Client: The target is a bacterial thioredoxin-like fold domain-containing protein: MKIQILGAGCPKCKQLEAHAREAVATKGVEAKIEKVTDIDEIMEMGVMMTPALVIDGEVKSVGKVLTPDQIAAQL

The starting antibody Fv is: VH: QVQLVQSGAEVKKPGASVKVSCKAFGYTSTNEFIHWVRQAPGQGLEWVGWIFISKGTTRYAQKFQGRVTMTRDTSISTAYMELSRLRSDDTAVYYCARSDLDSANPFDSWGQGTMVTVSS VL: DIQMTQSPSSVSASVGDRVTIACQASQYILEVLNWYQQRPGKAPQLLIYAADDLQSGVPSRFSGSGSGTDFTLTINSLQPEDFATYYCQQALKPPLTFGGGTKLEIK

Folding the sequences together gives this model.
């Protein structure tokens, strides 16, 4: 399972990453969490507003900081 | 706060071109889009396209593909929209609006609008 | 292209009333929906982004809800300055299409 946090390092982006790490730990799944900070790559993924959460190539949220429980429900 | 100021009203004949400018004042970033949105008299809002300022990359609504060109001059913080082969149904107020990839607040600044009138 | 359908096209209400405006997308757009207010002769102004996040400086009587395809703007305790046209817009992917608008007339 691959989890990508899209954003240029804003405070909300860091918070979303932390929530994703917590969700993975709580759920006990094996997942690779990556940060995508390259603007060209973010735009190629079709995202126009950050932070964004992408799980296995599917955009799950845009412009929101999901809670750990909300992310866990996606795992 | 970013303020967007547009060029003045234009009156054009069918078949002509128009170029509208949108100058940004205040803080700007390298991750911003300038969108162009038009509104015909008494009608709703219609998205024309965007330009990503740092790279000059554009996306146009299919309806305008081939007639619209969006450019920018970063040295003067100005974006441009040029619409060619004008016809009477291009008569509208043309707005520029800013969004920022790094911000949760899309379209947080709009220009005052530029009236473009196309008449014979 | 994603079509945005707004209803009603117009509404008349009194000061103090509660008004709701609906917006429906032809495809799933997550929560990537904006609401704008446009007063006569003025540029649109952002009210709500990401379906339910209130833009800074917007009065708390405005609220948004919904996700996926069905969205609602609610104005509680209508004020005279709320006379305007309201637009929804999907901002997930280009073209960033708008709804047809809802004209709010205050009696």
């Amino acid at each position: 399972m691959k989890i990508q946090i899209l954003g240029a390092g804003c405070p909300k982006c860091k918070q979303l990453e932390a929530h994703a790490r917590e969700a993975v730990a709580t759920k006990g799944v094996e997942a690779k969490i990556e940060k995508v900070t390259d603007i060209d790559e973010i735009m190629e993924m079709g995202v126009m507003m950050t932070p964004a959460l992408v799980i296995d190539g599917e955009v799950k949220s845009v412009g929101k900081v999901l809670t750990p429980d909300q992310i866990a429900a996606q795992l | 706060q970013v303020q967007l100021v547009q060029s003045g009203a234009e009156v054009k004949k069918p078949g002509a071109s128009v170029k509208v400018s949108c100058k940004a004042f205040g803080y700007t970033s390298t991750n911003e889009f300038i969108h162009w949105v038009r509104q015909a008299p008494g009608q709703g809002l219609e998205w024309v396209g965007w330009i990503f300022i740092s790279k000059g990359t554009t996306r146009y609504a299919q309806k305008f593909q081939g007639r619209v060109t969006m450019t920018r001059d970063t040295s003067i913080s100005t974006a441009y929209m040029e619409l060619s082969r004008l016809r009477s149904d291009d008569t509208a107020v043309y707005y520029c609006a800013r969004s920022d990839l790094d911000s949760a607040n899309p379209f947080d600044s709009w220009g005052q609008g530029t009236m473009v009138t196309v008449s014979s | 292209d994603i079509q945005m359908t707004q209803s009603p096209s117009s509404v008349s209400a009194s000061v103090g009333d509660r008004v709701t405006i609906a917006c429906q997308a032809s495809q799933y757009i997550l929560e990537v929906l904006n609401w704008y207010q446009q007063r006569p002769g003025k540029a649109p102004q952002l009210l709500i982004y990401a379906a339910d996040d209130l833009q800074s400086g917007v009065p708390s009587r405005f609220s948004g809800s919904g996700s996926g395809t069905d969205f609602t703007l609610t104005i509680n305790s209508l004020q005279p300055e709320d006379f305007a046209t309201y637009y929804c817009q999907q901002a997930l992917k280009p073209p960033l299409t708008f709804g047809g608008g809802t004209k709010l007339e205050i009696k």

Consultant: Every structure and effect on binding discussed here is computed, not measured.

Client: Numbering each chain sequentially, what do VH F33V, VL D52Y and VL D53W do together?

Consultant: Predicted binding is reduced. Both VL aspartates form salt bridges with target K64, whereas their aromatic replacements make no lasting contact. VH F33 lies against target M43 and M48, and the smaller valine reaches only M43. New contacts elsewhere apparently do not compensate.

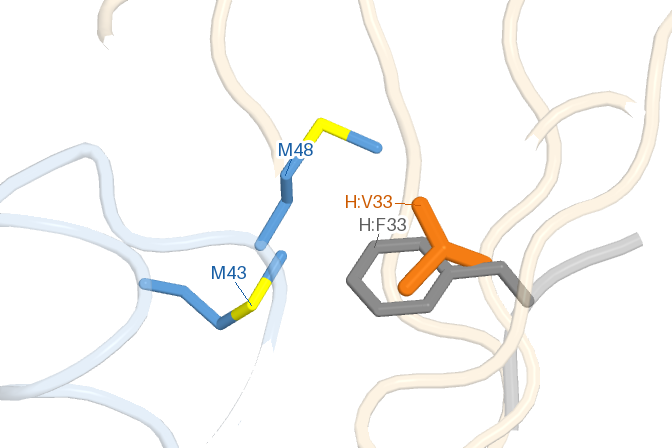
VH F33V beside target M43 and M48, with the old side chain gray, the new one orange and target residues blue. In every panel, a dashed line is a polar contact in that particular model; only those that persist from model to model count as bonds in the text.

Client: What about VH K55R and T57L with VL A91T?

Consultant: That is a predicted gain, and it becomes the best design so far. VH R55 keeps the salt bridge to target D40. VH L57 rests against target D40 and M43, where threonine had no stable contact, and VL T91 grazes target M48 and M49. Extra hydrophobic coverage plausibly helps, though no single mutation can take the credit.

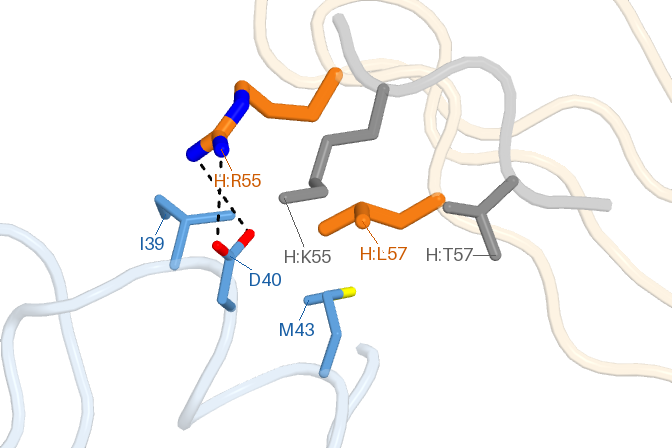
VH K55R and T57L with target I39, D40 and M43.

Client: Building on that, how do VH E32Y, D102Y and A104D fare?

Consultant: Predicted affinity is much lower. VH 102 trades a hydrogen bond to target T50 for packing against target A8, while VH D104 gains a salt bridge to target K12. VH P106 loses target M48. Neither residue at VH 32 holds a target contact, and the size of the drop is hard to explain.

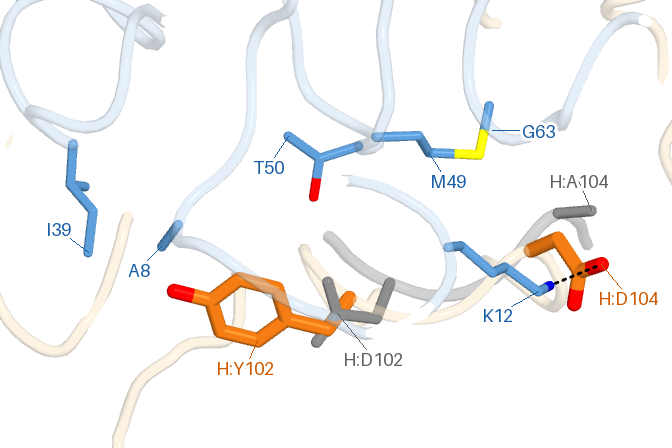
VH D102Y and A104D near target A8, K12 and T50.

Client: And VH L101F with A104D?

Consultant: This variant is expected to be a much weaker binder. Compared with leucine, VH F101 adds target I39 and I42 but gives up M49 and one hydrogen bond to T50. VH D104 settles against target G63. Elsewhere, VH H35 and P106 lose target M48, which suggests the loop sits less well in this combination.

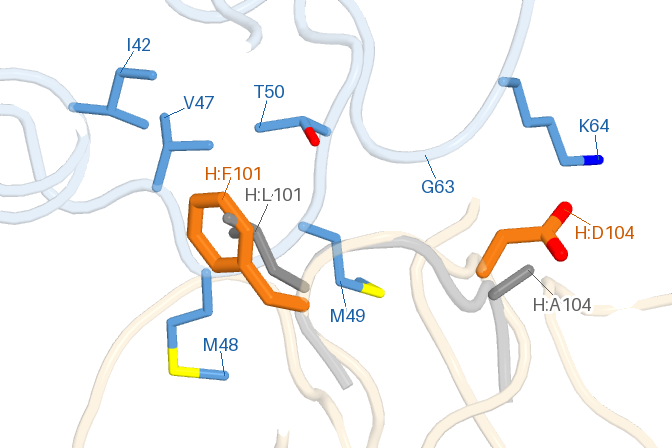
VH L101F and A104D among target I42, M48, M49, T50 and G63.

Client: What happens with just VH D102Y and A104D?

Consultant: Predicted binding is essentially unchanged, and the pair is not kept. The hydrogen bond from VH 102 moves from target T50 to the backbone of target A8, and the tyrosine meets target C10. VH 104 still only brushes the target. The earlier triple differs only by VH E32Y, implicating that mutation in its loss, perhaps through loop shape.

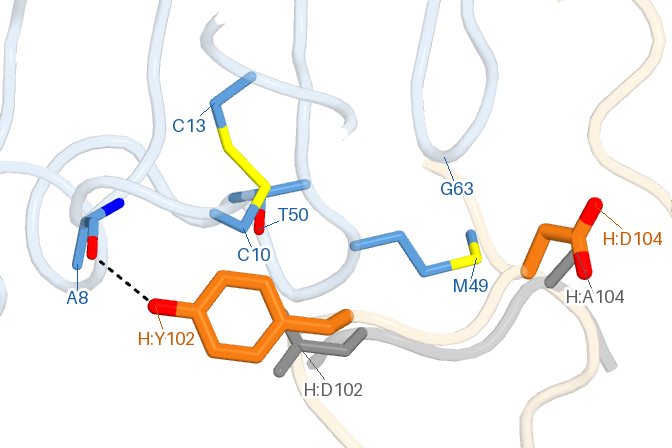
VH D102Y and A104D with target A8, C10, T50 and G63.

Client: Suppose VH A104D is paired with VH F33Y.

Consultant: The result is a large predicted loss. VH Y33 retains the packing against target M43 and M48 and adds a hydrogen bond to the backbone of target V47. VH D104 pairs with target K12. These contacts look favorable and do not explain the outcome.

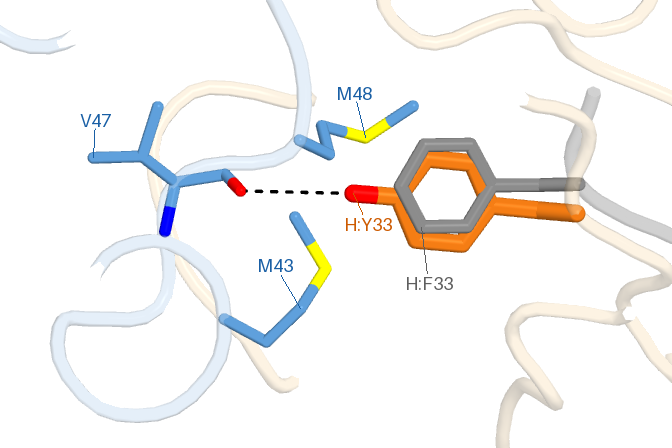
VH F33Y beside target M43, V47 and M48.

Client: How about VH T28R, L57T and S99G?

Consultant: Together they are predicted to be very harmful. Threonine at VH 57 only skims target M43, where leucine covers both D40 and M43. VH 28 stays off the target, and VH G99 loses a faint contact with target M48. VH L101 and P106 each lose a methionine contact too, so thinner packing and a more flexible loop may both contribute.

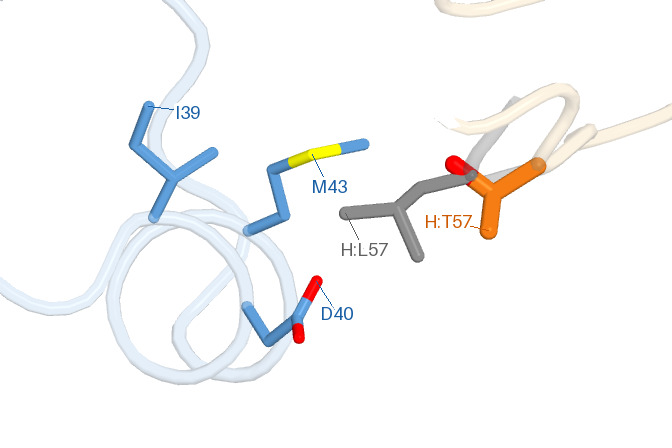
VH L57T near target I39, D40 and M43.

Client: What do VH D102Y and P106G give?

Consultant: Predicted affinity is lower. The VH P106 ring sits against target M48 and M49, and glycine has no side chain to replace it. VH Y102 touches target T50 without the aspartate's hydrogen bond, and VH L101 also loses a bond to that threonine. Proline may supply useful stiffness as well as surface.

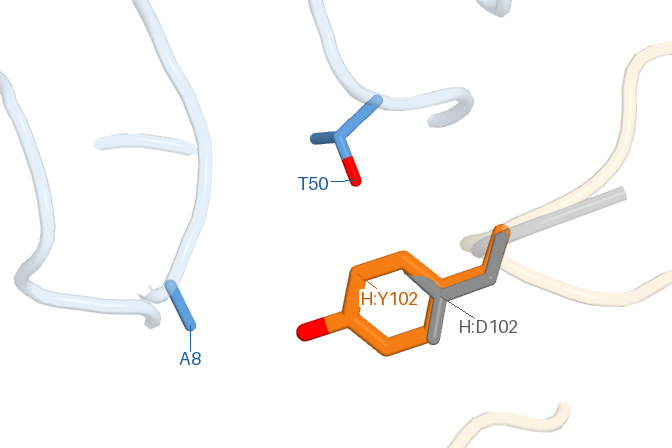
VH D102Y with target A8 and T50.

Client: And VH A104D alongside VL E31D?

Consultant: The pair is predicted to be harmless, but is not carried forward. The shorter VL D31 preserves the salt bridge to target K64. VH D104 adds one to target K12, where alanine only grazed M49 and G63. An exposed charge pair often brings little, because water already solvates both partners.

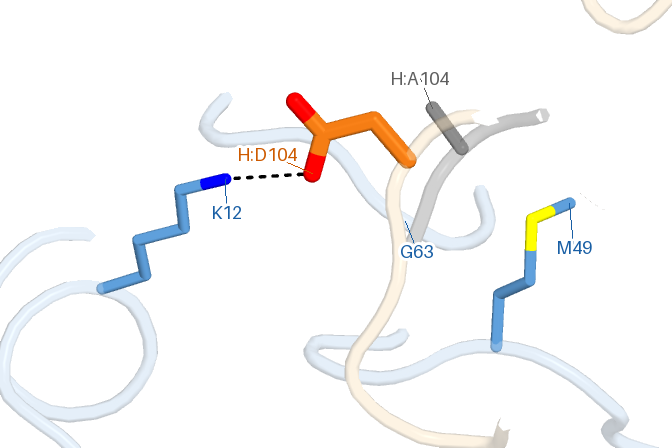
VH A104D near target K12, M49 and G63.

Client: What comes of VH L57G with L101F?

Consultant: It is expected to be a weaker binder. Glycine at VH 57 removes the packing against target D40 and M43. VH F101 again reaches target I39 and I42, and VL gains bonds to target K64, but VH H35 and P106 lose target M48. The missing packing may outweigh the additions.

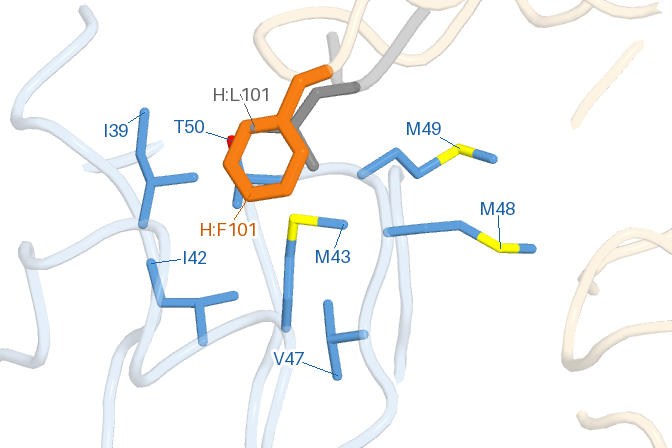
VH L101F among target I39, I42, M43, M48 and T50.

Client: How does the variant with VH F33I, L101N and D102N do?

Consultant: Predicted binding is sharply reduced. No reliable bound arrangement emerges, so the new contacts are unknown. The original residues cover target M43, M48 and M49 and hydrogen-bond to target T50. Polar asparagine at VH 101 probably suits that greasy patch poorly, though the three mutations cannot be separated.

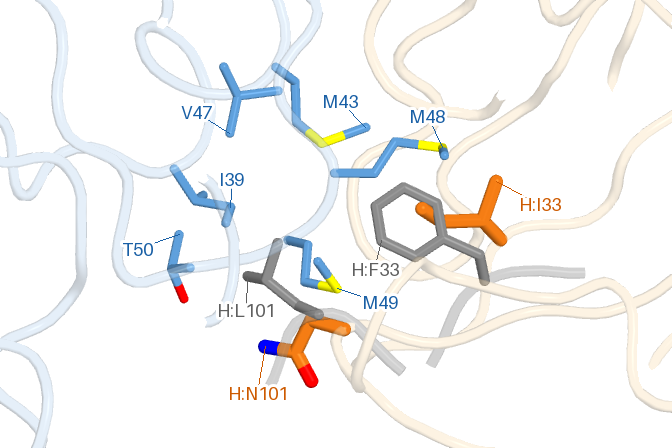
VH L101N and F33I with target M43, M48, M49 and T50.

Client: What about VH S99R and D100K?

Consultant: They bring a predicted loss. Both original residues lightly touch target M48, whereas VH R99 grazes target M49 and VH K100 holds no contact. The antibody shifts, with VH S103 bonding to target T50 as VH D102 lets go. Two long, positive side chains may rearrange this loop, CDR-H3.

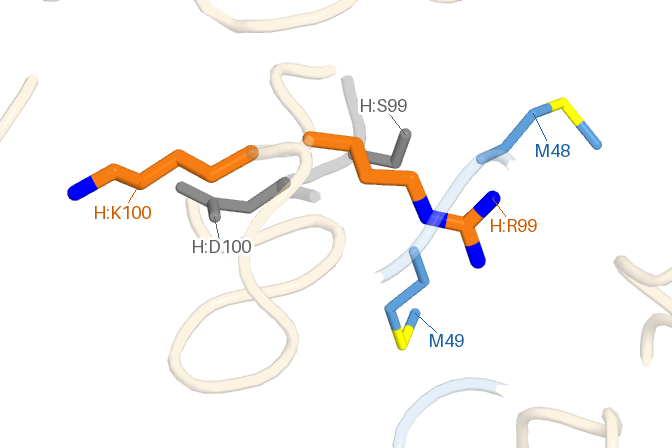
VH S99R and D100K near target M48 and M49.

Client: And VH R59N with S99V?

Consultant: Predicted affinity is higher, making this the best design so far. VH R59 hydrogen-bonds to the backbone of target M43 and E44, and VH S99 brushes target M48, yet neither replacement keeps a lasting contact. Local contacts therefore do not explain the gain. It may be indirect, since VL E31, A50 and D52 all gain interactions with target K64.

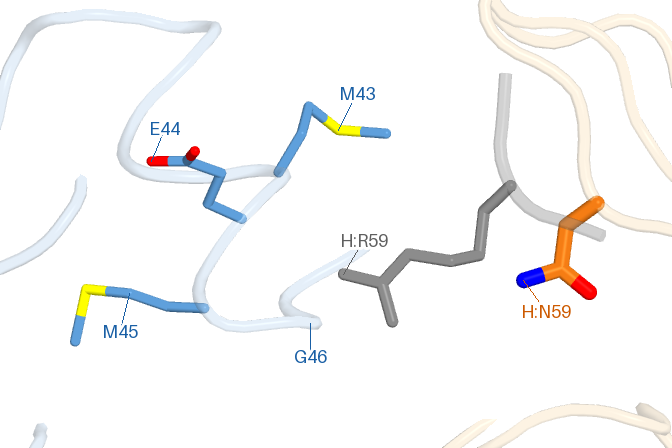
VH R59N beside target M43, E44, M45 and G46.

Client: On that background, what do VH F33Y and L101F do?

Consultant: Predicted binding is improved, and both join the best design so far. VH F101 gives up target M49 but spreads across I39, I42 and M43, keeping M48 and adding a second hydrogen bond to T50. VH Y33 releases target M43, stays against M48 and bonds to its backbone. The rings may complement each other, one covering what the other leaves. Each appears in earlier variants with predicted losses, so the benefit seems to depend on the pairing or the background.

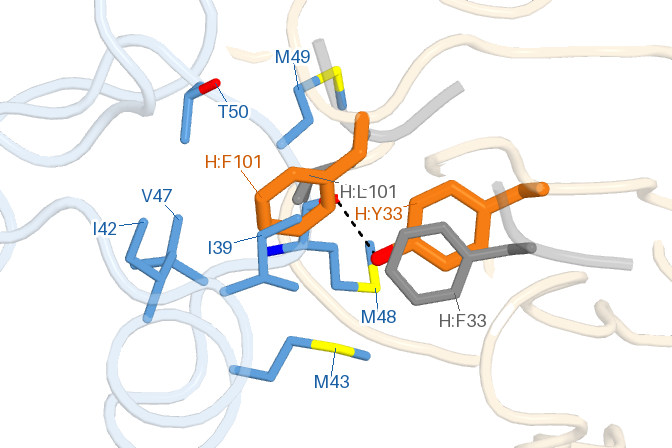
VH L101F and F33Y among target I39, I42, M43, M48 and T50.

Client: What follows from adding VH D102Y and VL E31D?

Consultant: A large predicted loss, so neither is kept. VH D102 lightly touches target A8, C10 and T50, while tyrosine leans on A8, and VH N31 loses target I39. VL 31 contacts target K64 either way. These modest changes do not account for the drop, and both mutations appear in earlier neutral variants, so context again seems to matter.

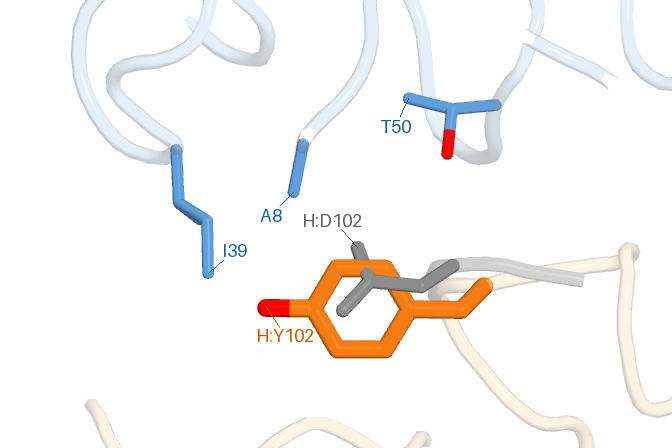
VH D102Y near target A8, I39 and T50.

Client: Which design is best overall?

Consultant: The one carrying VH F33Y, K55R, T57L, R59N, S99V and L101F with VL A91T. It is expected to be a much stronger binder than the start, and its interface is modelled with confidence.

Its sequence is: VH: QVQLVQSGAEVKKPGASVKVSCKAFGYTSTNEYIHWVRQAPGQGLEWVGWIFISRGLTNYAQKFQGRVTMTRDTSISTAYMELSRLRSDDTAVYYCARVDFDSANPFDSWGQGTMVTVSS VL: DIQMTQSPSSVSASVGDRVTIACQASQYILEVLNWYQQRPGKAPQLLIYAADDLQSGVPSRFSGSGSGTDFTLTINSLQPEDFATYYCQQTLKPPLTFGGGTKLEIK

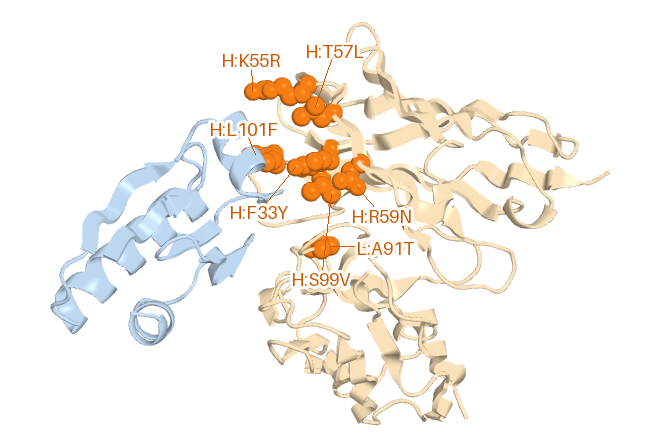
The whole final complex, with the target pale blue, the binder pale orange and side chains that differ from the start as orange spheres.

Client: What does this target want from a binder?

Consultant: The predictions favor broad hydrophobic coverage of target I39, I42, M43, M48 and M49. That comes from aromatic rings at VH 33, 50, 52 and 101, leucine at VH 57 and proline at VH 106, with VL P94 and L96 also meeting target M48. Hydrogen bonds anchor this patch, from the VH 101 backbone to target T50 and from VH Y33 to the target M48 backbone. Around it, the predictions favor complementary charge: a positive side chain at VH 55 for target D40, and acidic ones at VL 31, 52 and 53 for target K64.

They disfavor variants that shrink VH 33, 57 or 106, make VH 101 polar, put positive charges at VH 99 and 100, or swap the two VL aspartates for aromatics. Tyrosine at VH 32 looks costly, and no variant with VH D102Y or A104D shows a predicted gain. These lessons all come from combined mutations, so each substitution is best judged together with its neighbors.